The surface this binder covers on the bacterial protein Regulator of RpoS combines a helical face rich in aromatic side chains with neighbouring loops that carry leucines, prolines and several charged residues. The binder is a helical miniprotein of 74 residues.

Target sequence: MDKMKILIAEDNSFSRKFYDTYISGDVFSKQFAVNGFEALEIYGNWKPDILLLDLMMPVMSGQEVLQEIRETRKDIATTIIVSSLSSHRDDVALCARFGVQGYLVKPLNPREISRTLLDLYVKANPRKAPEIEALAKRL

Starting binder sequence: MKKFSEKQQEKVMKKFEKLSLEQLEEIASFDYEELFDIYAEGEDAESIEIFKREIKQIIWFYLDQRLTEEKKKN

Predicted starting complex, target first:
């Protein structure tokens, strides 16, 4: 059974270390992007199952990434989960407008992040539930 | 909107890396106001809230690492 591909777009070095440490390498194959341009490049070439996206990246914001994927490329299938330091009303509404499948406010529980990501993926892709239940046994 | 600079983040991580499990547990129980005076240098209210959340994320990281280390010793 193949690992799930997760692209993690996060400019903060500690946050990337946190994700690399606690997102299970037995369940997920992980790639990292440090800005929106790099995220879109990897997204197009690698075609991840999940994009975990920080809205507050420099250079190209997470909003611009969302707009590119959902509106320009018309991809409604890729599961997008947004992480943010803020639960600001405008950010939550923006995520709802672009059909984001999960909105996570830091701080994130290190022991639950892999399960949370799988649960959100299944919610967005219910036909994949048996496959994901099998992967989840590796946690 | 501002985040920790990499230099500020490194200082905080070095400080927390040296703490014992008991010290990390104590800090993890602090109100955000108690953490604010240590780390909020001239920031506006929104930036200060973001600082508080970044510090909590770092504390949870080191707390979990220390708990994992204690389990391996026992």
């Amino acid at each position: 059974m193949d690992k799930m591909k997760i692209l993690i777009a996060e400019d903060n070095s500690f946050s990337r270390k946190f994700y690399d440490t606690y997102i299970s390498g037995d369940v997920f194959s992980k790639q990292f992007a440090v800005n929106g341009f790099e995220a879109l490049e990897i997204y197009g070439n690698w075609k991840p199952d999940i994009l975990l996206l920080d809205l507050m990246m420099p250079v190209m914001s997470g909003q611009e990434v969302l707009q590119e994927i959902r509106e320009t490329r018309k991809d409604i299938a890729t599961t997008i989960i947004v992480s943010s330091l803020s639960s600001h009303r405008d950010d939550v509404a923006l995520c709802a407008r672009f059909g984001v499948q999960g909105y996570l406010v830091k701080p994130l529980n290190p022991r639950e992040i892999s399960r949370t990501l799988l649960d959100l993926y299944v919610k967005a892709n219910p036909r994949k539930a048996p496959e994901i239940e099998a992967l989840a046994k590796r946690l | 909107m501002k985040k920790f600079s990499e230099k500020q983040q490194e200082k905080v991580m070095k400080k927390f890396e040296k703490l014992s499990l008991e010290q990390l547990e104590e800090i993890a129980s602090f109100d955000y106001e108690e953490l604010f005076d240590i780390y909020a240098e001239g920031e506006d209210a929104e930036s200060i809230e973001i600082f508080k959340r970044e510090i909590k994320q770092i504390i949870w990281f080191y707390l979990d690492q220390r708990l994992t280390e204690e389990k391996k010793k026992n």

All structures and binding effects described here come from computation rather than measurement. Each variant mutates the working design, meaning the best binder so far, and is compared with it. At first this is the starting binder, whose position on the target is uncertain.

What happens with p.Glu6Gln + p.Met13Gln + p.Thr68Trp, two mutations in helix 1 and one in helix 4?

Prediction: This variant is predicted to bind more weakly and is dropped. It removes a negative charge, makes a hydrophobic position polar and adds a bulky ring. Neither binder can be placed reliably on the target, so contacts cannot say which change matters.

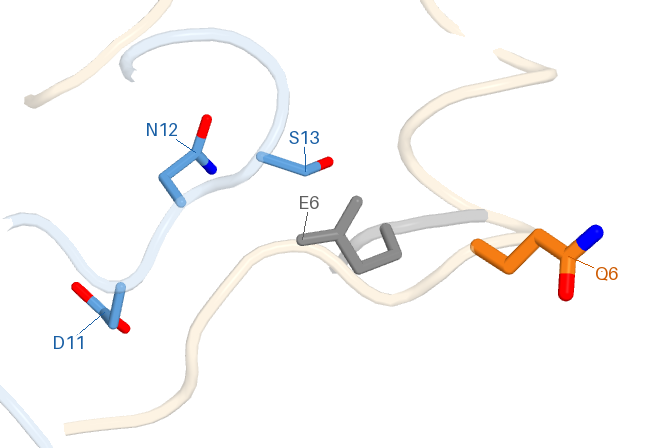
The binder's p.Glu6Gln is shown with target Asp11, Asn12 and Ser13, with the old side chain gray, the new one orange and target residues blue. These views use one predicted model apiece and draw its polar contacts as dashes; the discussion ignores those that don't recur across predictions.

How does p.Asp64Ala, in helix 4, affect the complex?

Prediction: The mutation is predicted to destabilize it and is not kept. Alanine cannot form the side-chain hydrogen bonds or salt bridges of aspartate. The carboxylate may therefore be useful, although no partner for it can be assigned from these uncertain structures.

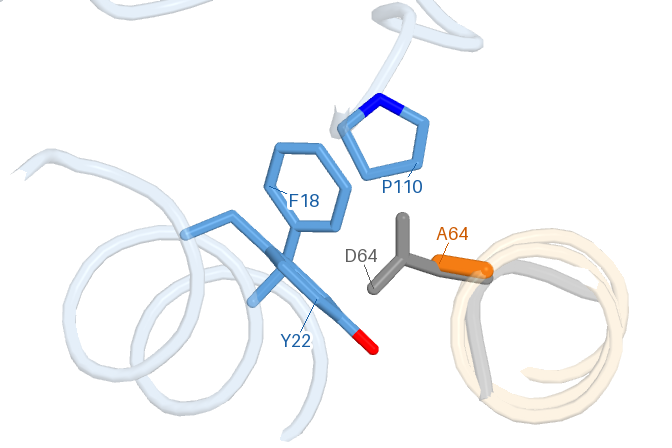
With the old binder laid onto the new pose, p.Asp64Ala appears beside target Phe18, Tyr22 and Pro110.

What if p.Phe61Ser exchanges an aromatic ring in helix 4 for a small polar group?

Prediction: The binder is predicted to bind more weakly, so Phe61 stays. Loss of hydrophobic surface is a plausible cause, inferred from chemistry alone because the binding arrangement remains unresolved.

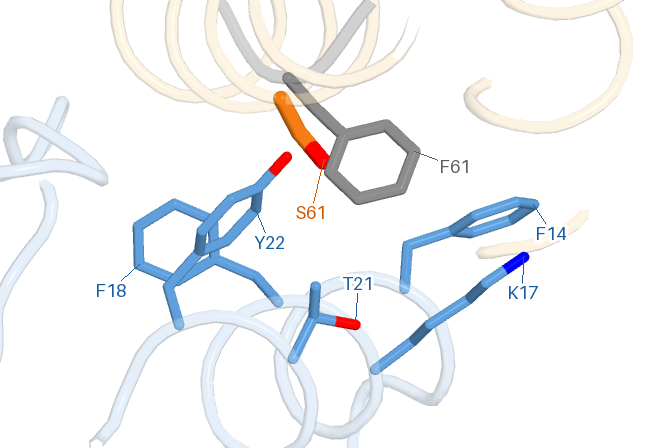
Target Phe14, Lys17, Phe18, Thr21 and Tyr22 are drawn around p.Phe61Ser.

How does p.Glu6Gln + p.Arg53His + p.Phe61Ile, spanning helices 1 and 4, fare?

Prediction: Together these mutations are predicted to destabilize the complex, and none is kept. Glutamine removes a charge, histidine is shorter than arginine and mostly neutral, and isoleucine is hydrophobic but lacks a ring. There are no dependable contacts to separate their effects.

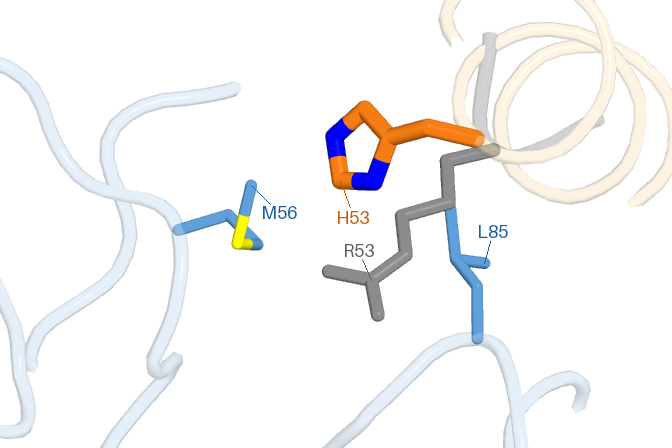
The old binder is laid onto the new pose to show p.Arg53His with target Met56 and Leu85.

What does p.Ile50Leu do in helix 4?

Prediction: The variant is predicted to bind about as tightly as the working design, which keeps Ile50. These hydrophobic isomers differ in where they branch, so a similar result is chemically reasonable, though neither binder has a well-defined placement.

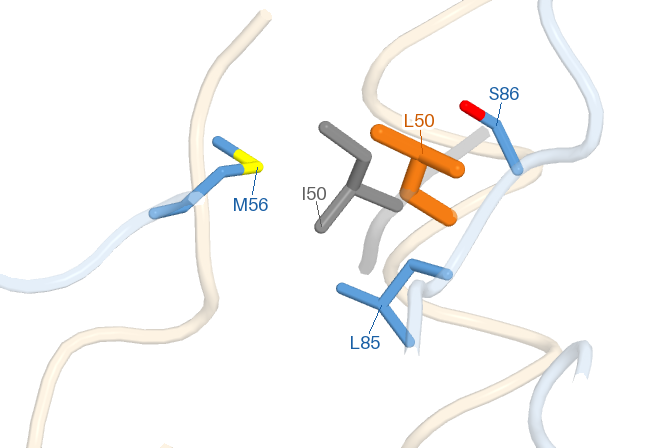
This view shows p.Ile50Leu with target Met56, Leu85 and Ser86.

What follows from reversing a charge in helix 1 with p.Glu6Arg?

Prediction: The reversal is predicted to destabilize the complex, and Glu6 is retained. The structures are too uncertain to explain why. A preference for an acidic side chain would fit both this result and the two combinations that put glutamine here.

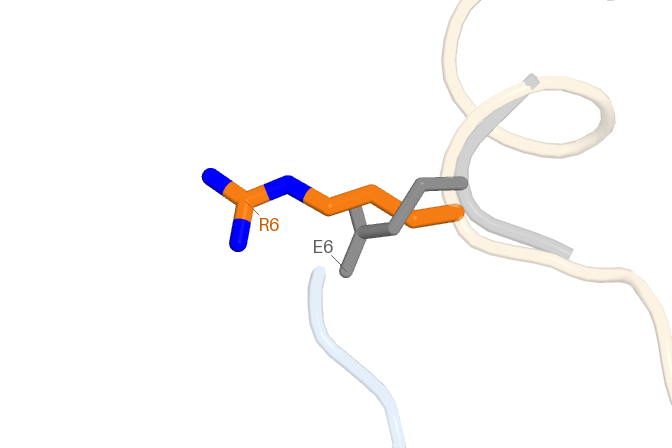
For p.Glu6Arg, the old binder is laid onto the new pose, with no target residue close enough to draw.

What if p.Lys52Gly removes a side chain from helix 4?

Prediction: This variant is predicted to bind far more tightly and becomes the working design. The binder now takes up a well-defined position on the target, yet Gly52 makes no consistent contact with it, so the residue's own contacts do not explain the gain. Glycine usually costs helix stability. Here, removing lysine's bulk or charge may let the helix settle differently, but that is conjecture.

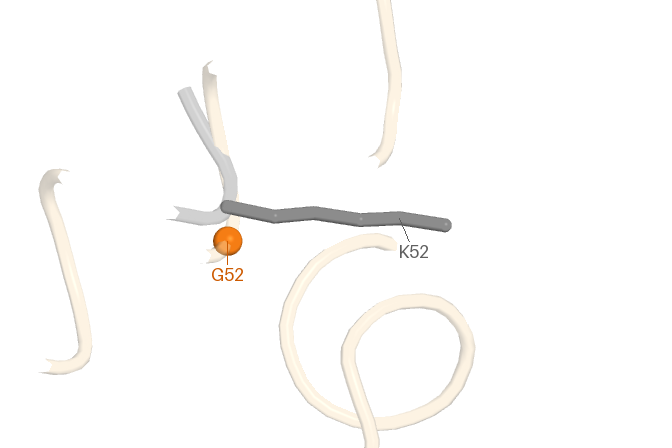
The site of p.Lys52Gly is shown, with no target residue near enough to include.

How does the complex respond to p.Glu6Asn + p.Arg53Lys + p.Asp64His?

Prediction: The combination is predicted to destabilize it greatly and is discarded. In the working design, binder Glu6 hydrogen-bonds to target Ser13. Binder Arg53 hydrogen-bonds to the backbone of target Leu85 and Lys106, and lies against both, along with Val105 and Pro107. Binder Asp64 sits against target Tyr22, Pro110 and Arg111, with a hydrogen bond to the tyrosine and a salt bridge to the arginine.

The variant can no longer be placed reliably. Asparagine has less reach, lysine lacks arginine's broad guanidinium group, and histidine offers no negative charge, so any of the three could contribute.

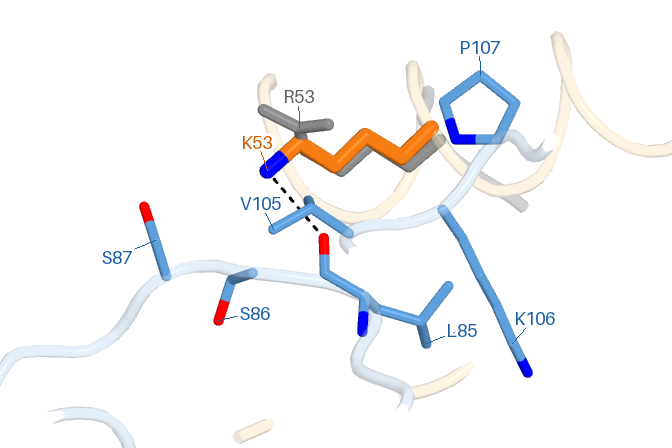
Target Leu85, Ser86, Ser87, Val105, Lys106 and Pro107 accompany p.Arg53Lys.

What is the effect of p.Lys18Ala in helix 1?

Prediction: Predicted binding is essentially unchanged, and the working design keeps Lys18. Neither lysine nor alanine engages the target consistently here, which probably explains the tolerance.

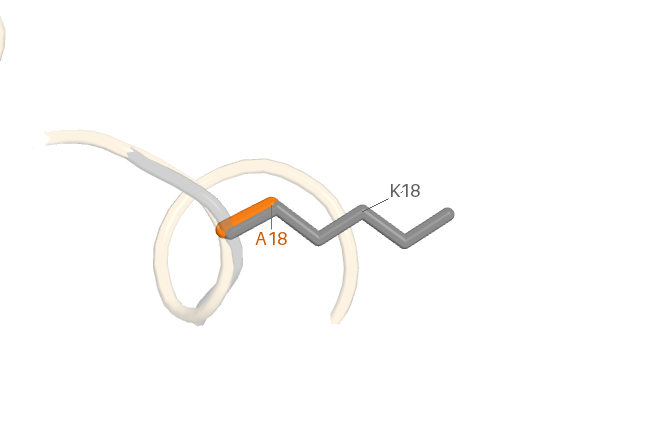
No target residue is close enough to appear in this view of p.Lys18Ala.

What happens when p.Phe61Val puts a branched hydrophobic residue into helix 4?

Prediction: The variant is predicted to bind much more weakly and is set aside. Binder Phe61 nestles among target Phe14, Lys17, Phe18, Thr21 and Tyr22. Valine misses Phe14 while still reaching the others. Packing is also lost between binder Gln57 and target Phe14, and between binder Asp64 and target Pro110 and Arg111. Taken with the serine variant and the isoleucine combination, this suggests that the aromatic patch favors a large ring, and that hydrophobicity alone is insufficient.

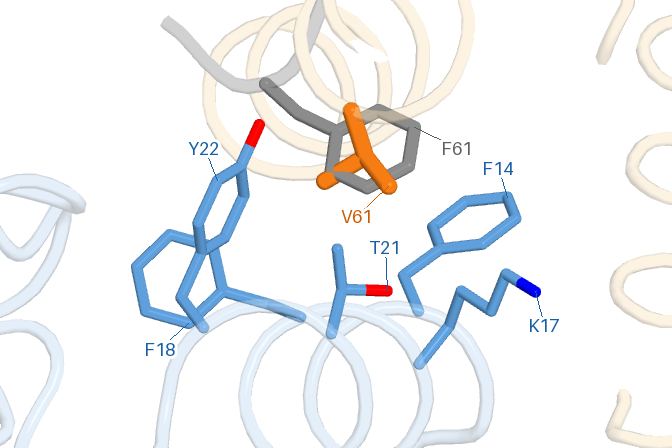
Here p.Phe61Val is seen with target Phe14, Lys17, Phe18, Thr21 and Tyr22.

Where does p.Gln9Leu + p.Arg53Gln + p.Asp64Leu lead?

Prediction: These mutations are predicted to destabilize the complex severely and are not adopted. Binder Gln9, in helix 1, hydrogen-bonds to target Asn12 and rests on Phe14. Leucine side chains can reproduce neither that hydrogen bond nor the polar links from binder Asp64 to target Tyr22 and Arg111. Glutamine at binder position 53 has less reach toward the target backbone. The variant's placement is uncertain, and the cost cannot be assigned to one mutation.

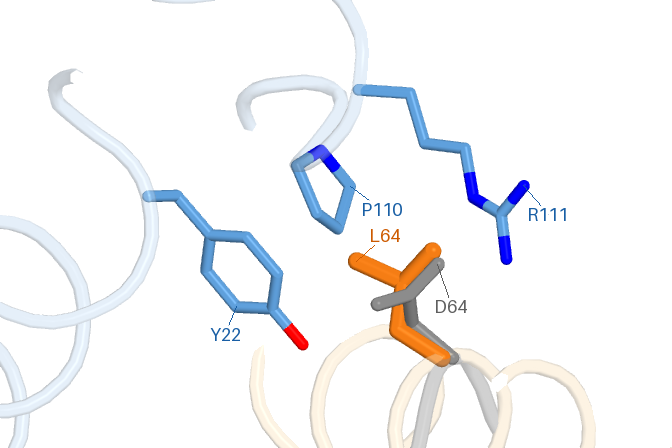
The variant is laid onto the earlier design's pose to show p.Asp64Leu with target Tyr22, Pro110 and Arg111.

What about p.Tyr32Asp + p.Arg53Lys + p.Gln57Tyr, in helices 3 and 4?

Prediction: The resulting binder is predicted to bind far more weakly, so the working design stands. Binder Tyr32 only grazes target Pro107, whereas binder Gln57 fits against target Phe14, Phe18 and Pro107 and hydrogen-bonds to the Leu108 backbone. Tyrosine might crowd that space, though the variant has no trustworthy arrangement to inspect. Every replacement of binder Arg53 has accompanied a predicted loss, but always alongside other mutations.

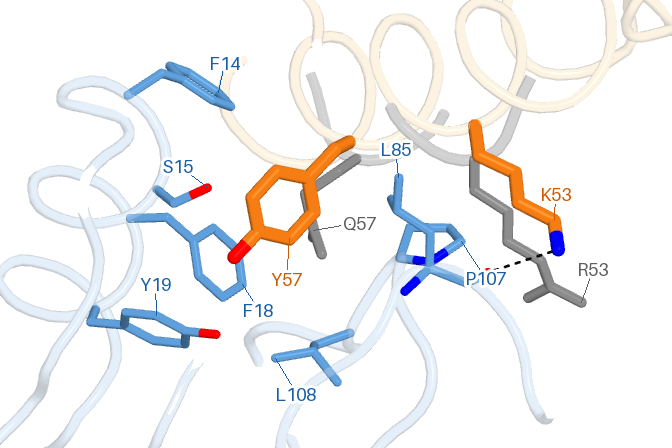
Both p.Gln57Tyr and p.Arg53Lys are shown with target residues including Phe14, Phe18, Leu85, Pro107 and Leu108.

How does p.Gln57Ile + p.Trp60Glu + p.Leu67Asp, all in helix 4, compare?

Prediction: It is predicted to destabilize the complex strongly and is rejected. In the working design, binder Trp60 lies along the target loop from Pro107 to Pro110, while binder Leu67 just brushes target Arg111. The variant loses its defined position. Plausibly, glutamate cannot replace tryptophan's broad ring, and isoleucine cannot supply a side-chain hydrogen bond to target Leu108, but neither change is tested alone.

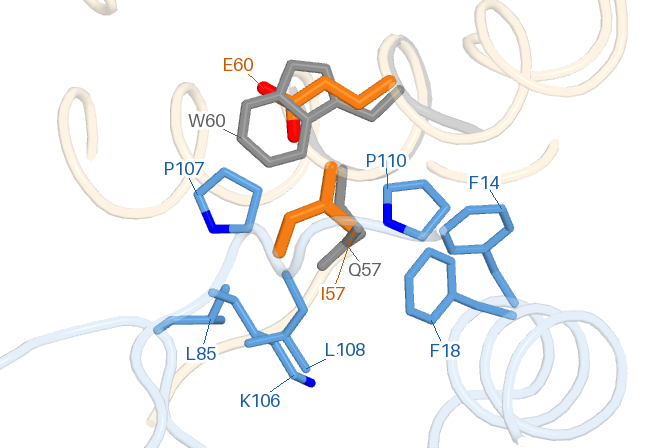
With the variant laid onto the earlier design's pose, p.Gln57Ile and p.Trp60Glu appear with target residues including Phe14, Phe18, Pro107, Leu108 and Pro110.

What follows from reversing a charge near the end of helix 4 with p.Lys71Glu?

Prediction: The mutation is predicted to stabilize the complex and joins p.Lys52Gly in the working design. Lys71 has no lasting target contact, whereas Glu71 forms a salt bridge with target Arg111. Matching that positive charge with an acid is the likely benefit. Elsewhere, binder Lys3 gains packing against target Leu85.

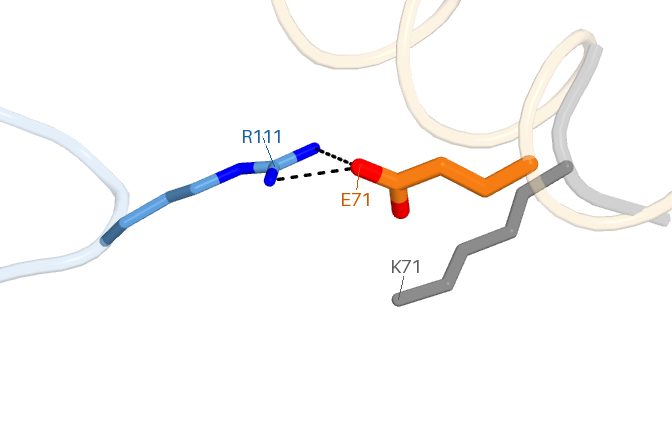
Target Arg111 is drawn beside p.Lys71Glu.

What does p.Met13Gln + p.Glu54Gln + p.Lys72Ala do across helices 1 and 4?

Prediction: The variant is predicted to bind more tightly, and all three mutations enter the working design. Both before and after, binder residue 13 rests on target Phe14, binder residue 54 rests on target Leu85, and binder residue 72 has no regular partner. Packing of binder Met1 against target Met56 disappears, as does that of binder Gln57 against target Phe14.

The contacts thus do not explain the gain. A neutral amide may suit hydrophobic Leu85 better than a carboxylate does, but no single mutation can be credited.

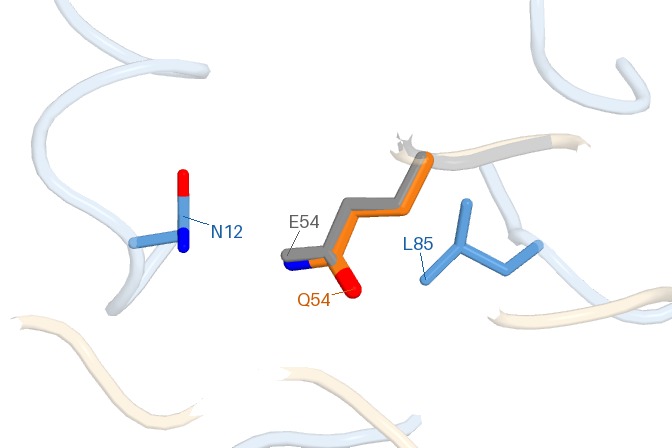
This close-up shows p.Glu54Gln with target Asn12 and Leu85.

What if p.Gln54Pro changes that helix 4 position again?

Prediction: With proline, the binder is predicted to bind much more weakly, so Gln54 stays. Glutamine sits against target Leu85, which proline scarcely reaches. Binder Lys3 also loses its packing against Leu85, and hydrogen bonds vanish from binder Glu49 to target Ser87 and from binder Gln65 to target Tyr22. Proline lacks the backbone amide hydrogen used within a helix, so a distorted helix 4 could explain such scattered losses.

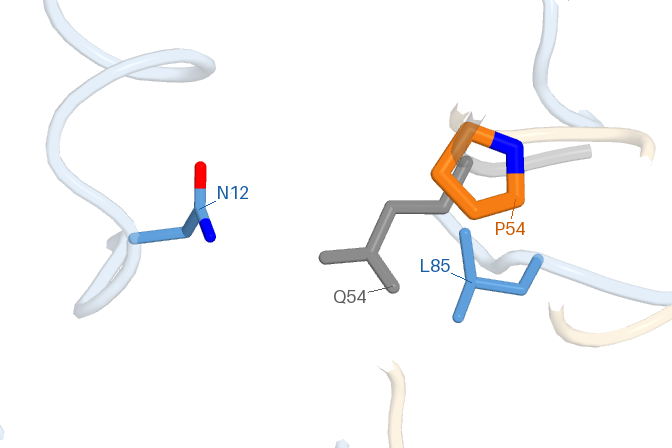
Target Asn12 and Leu85 are shown with p.Gln54Pro.

The best design overall carries p.Met13Gln + p.Lys52Gly + p.Glu54Gln + p.Lys71Glu + p.Lys72Ala. It is predicted to bind far more tightly than the starting binder, through a confidently modelled interface.

Final binder sequence: MKKFSEKQQEKVQKKFEKLSLEQLEEIASFDYEELFDIYAEGEDAESIEIFGRQIKQIIWFYLDQRLTEEEAKN

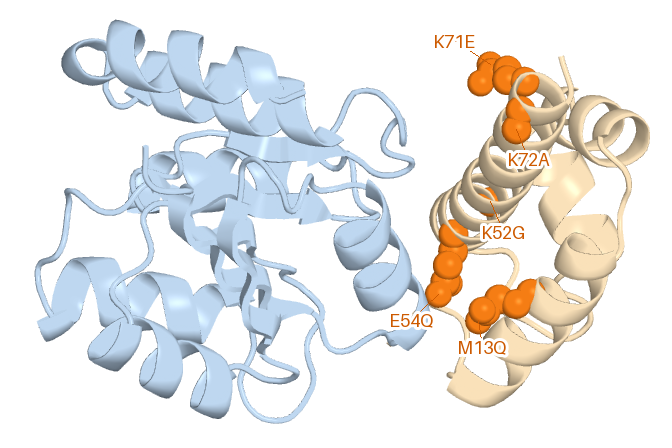
The whole final complex is shown with the target pale blue, the binder pale orange and the side chains that differ from the start as orange spheres.

For this target, the predictions favor an interface carried mainly by binder helix 4. They favor large aromatic side chains at binder Phe61, against the target's aromatic helix, and Trp60, along its proline-containing loop. Binder Arg53 and Gln57 supply long polar side chains that both pack and hydrogen-bond to the target backbone, while the acids Asp64 and Glu71 pair with target Arg111. Single mutations support the choices at 61, 64 and 71, whereas those at 53, 57 and 60 rest on contacts and combined mutations.

Around this core, binder Ile50 and Gln54 cover target Leu85, and in helix 1, Glu6 and Gln9 hydrogen-bond to target Ser13 and Asn12, respectively. Glycine is strongly favored over lysine at binder position 52, for reasons the contacts leave open. The predictions argue against shrinking the binder's Phe61, removing its acids at 6 or 64, or putting proline into helix 4 at position 54.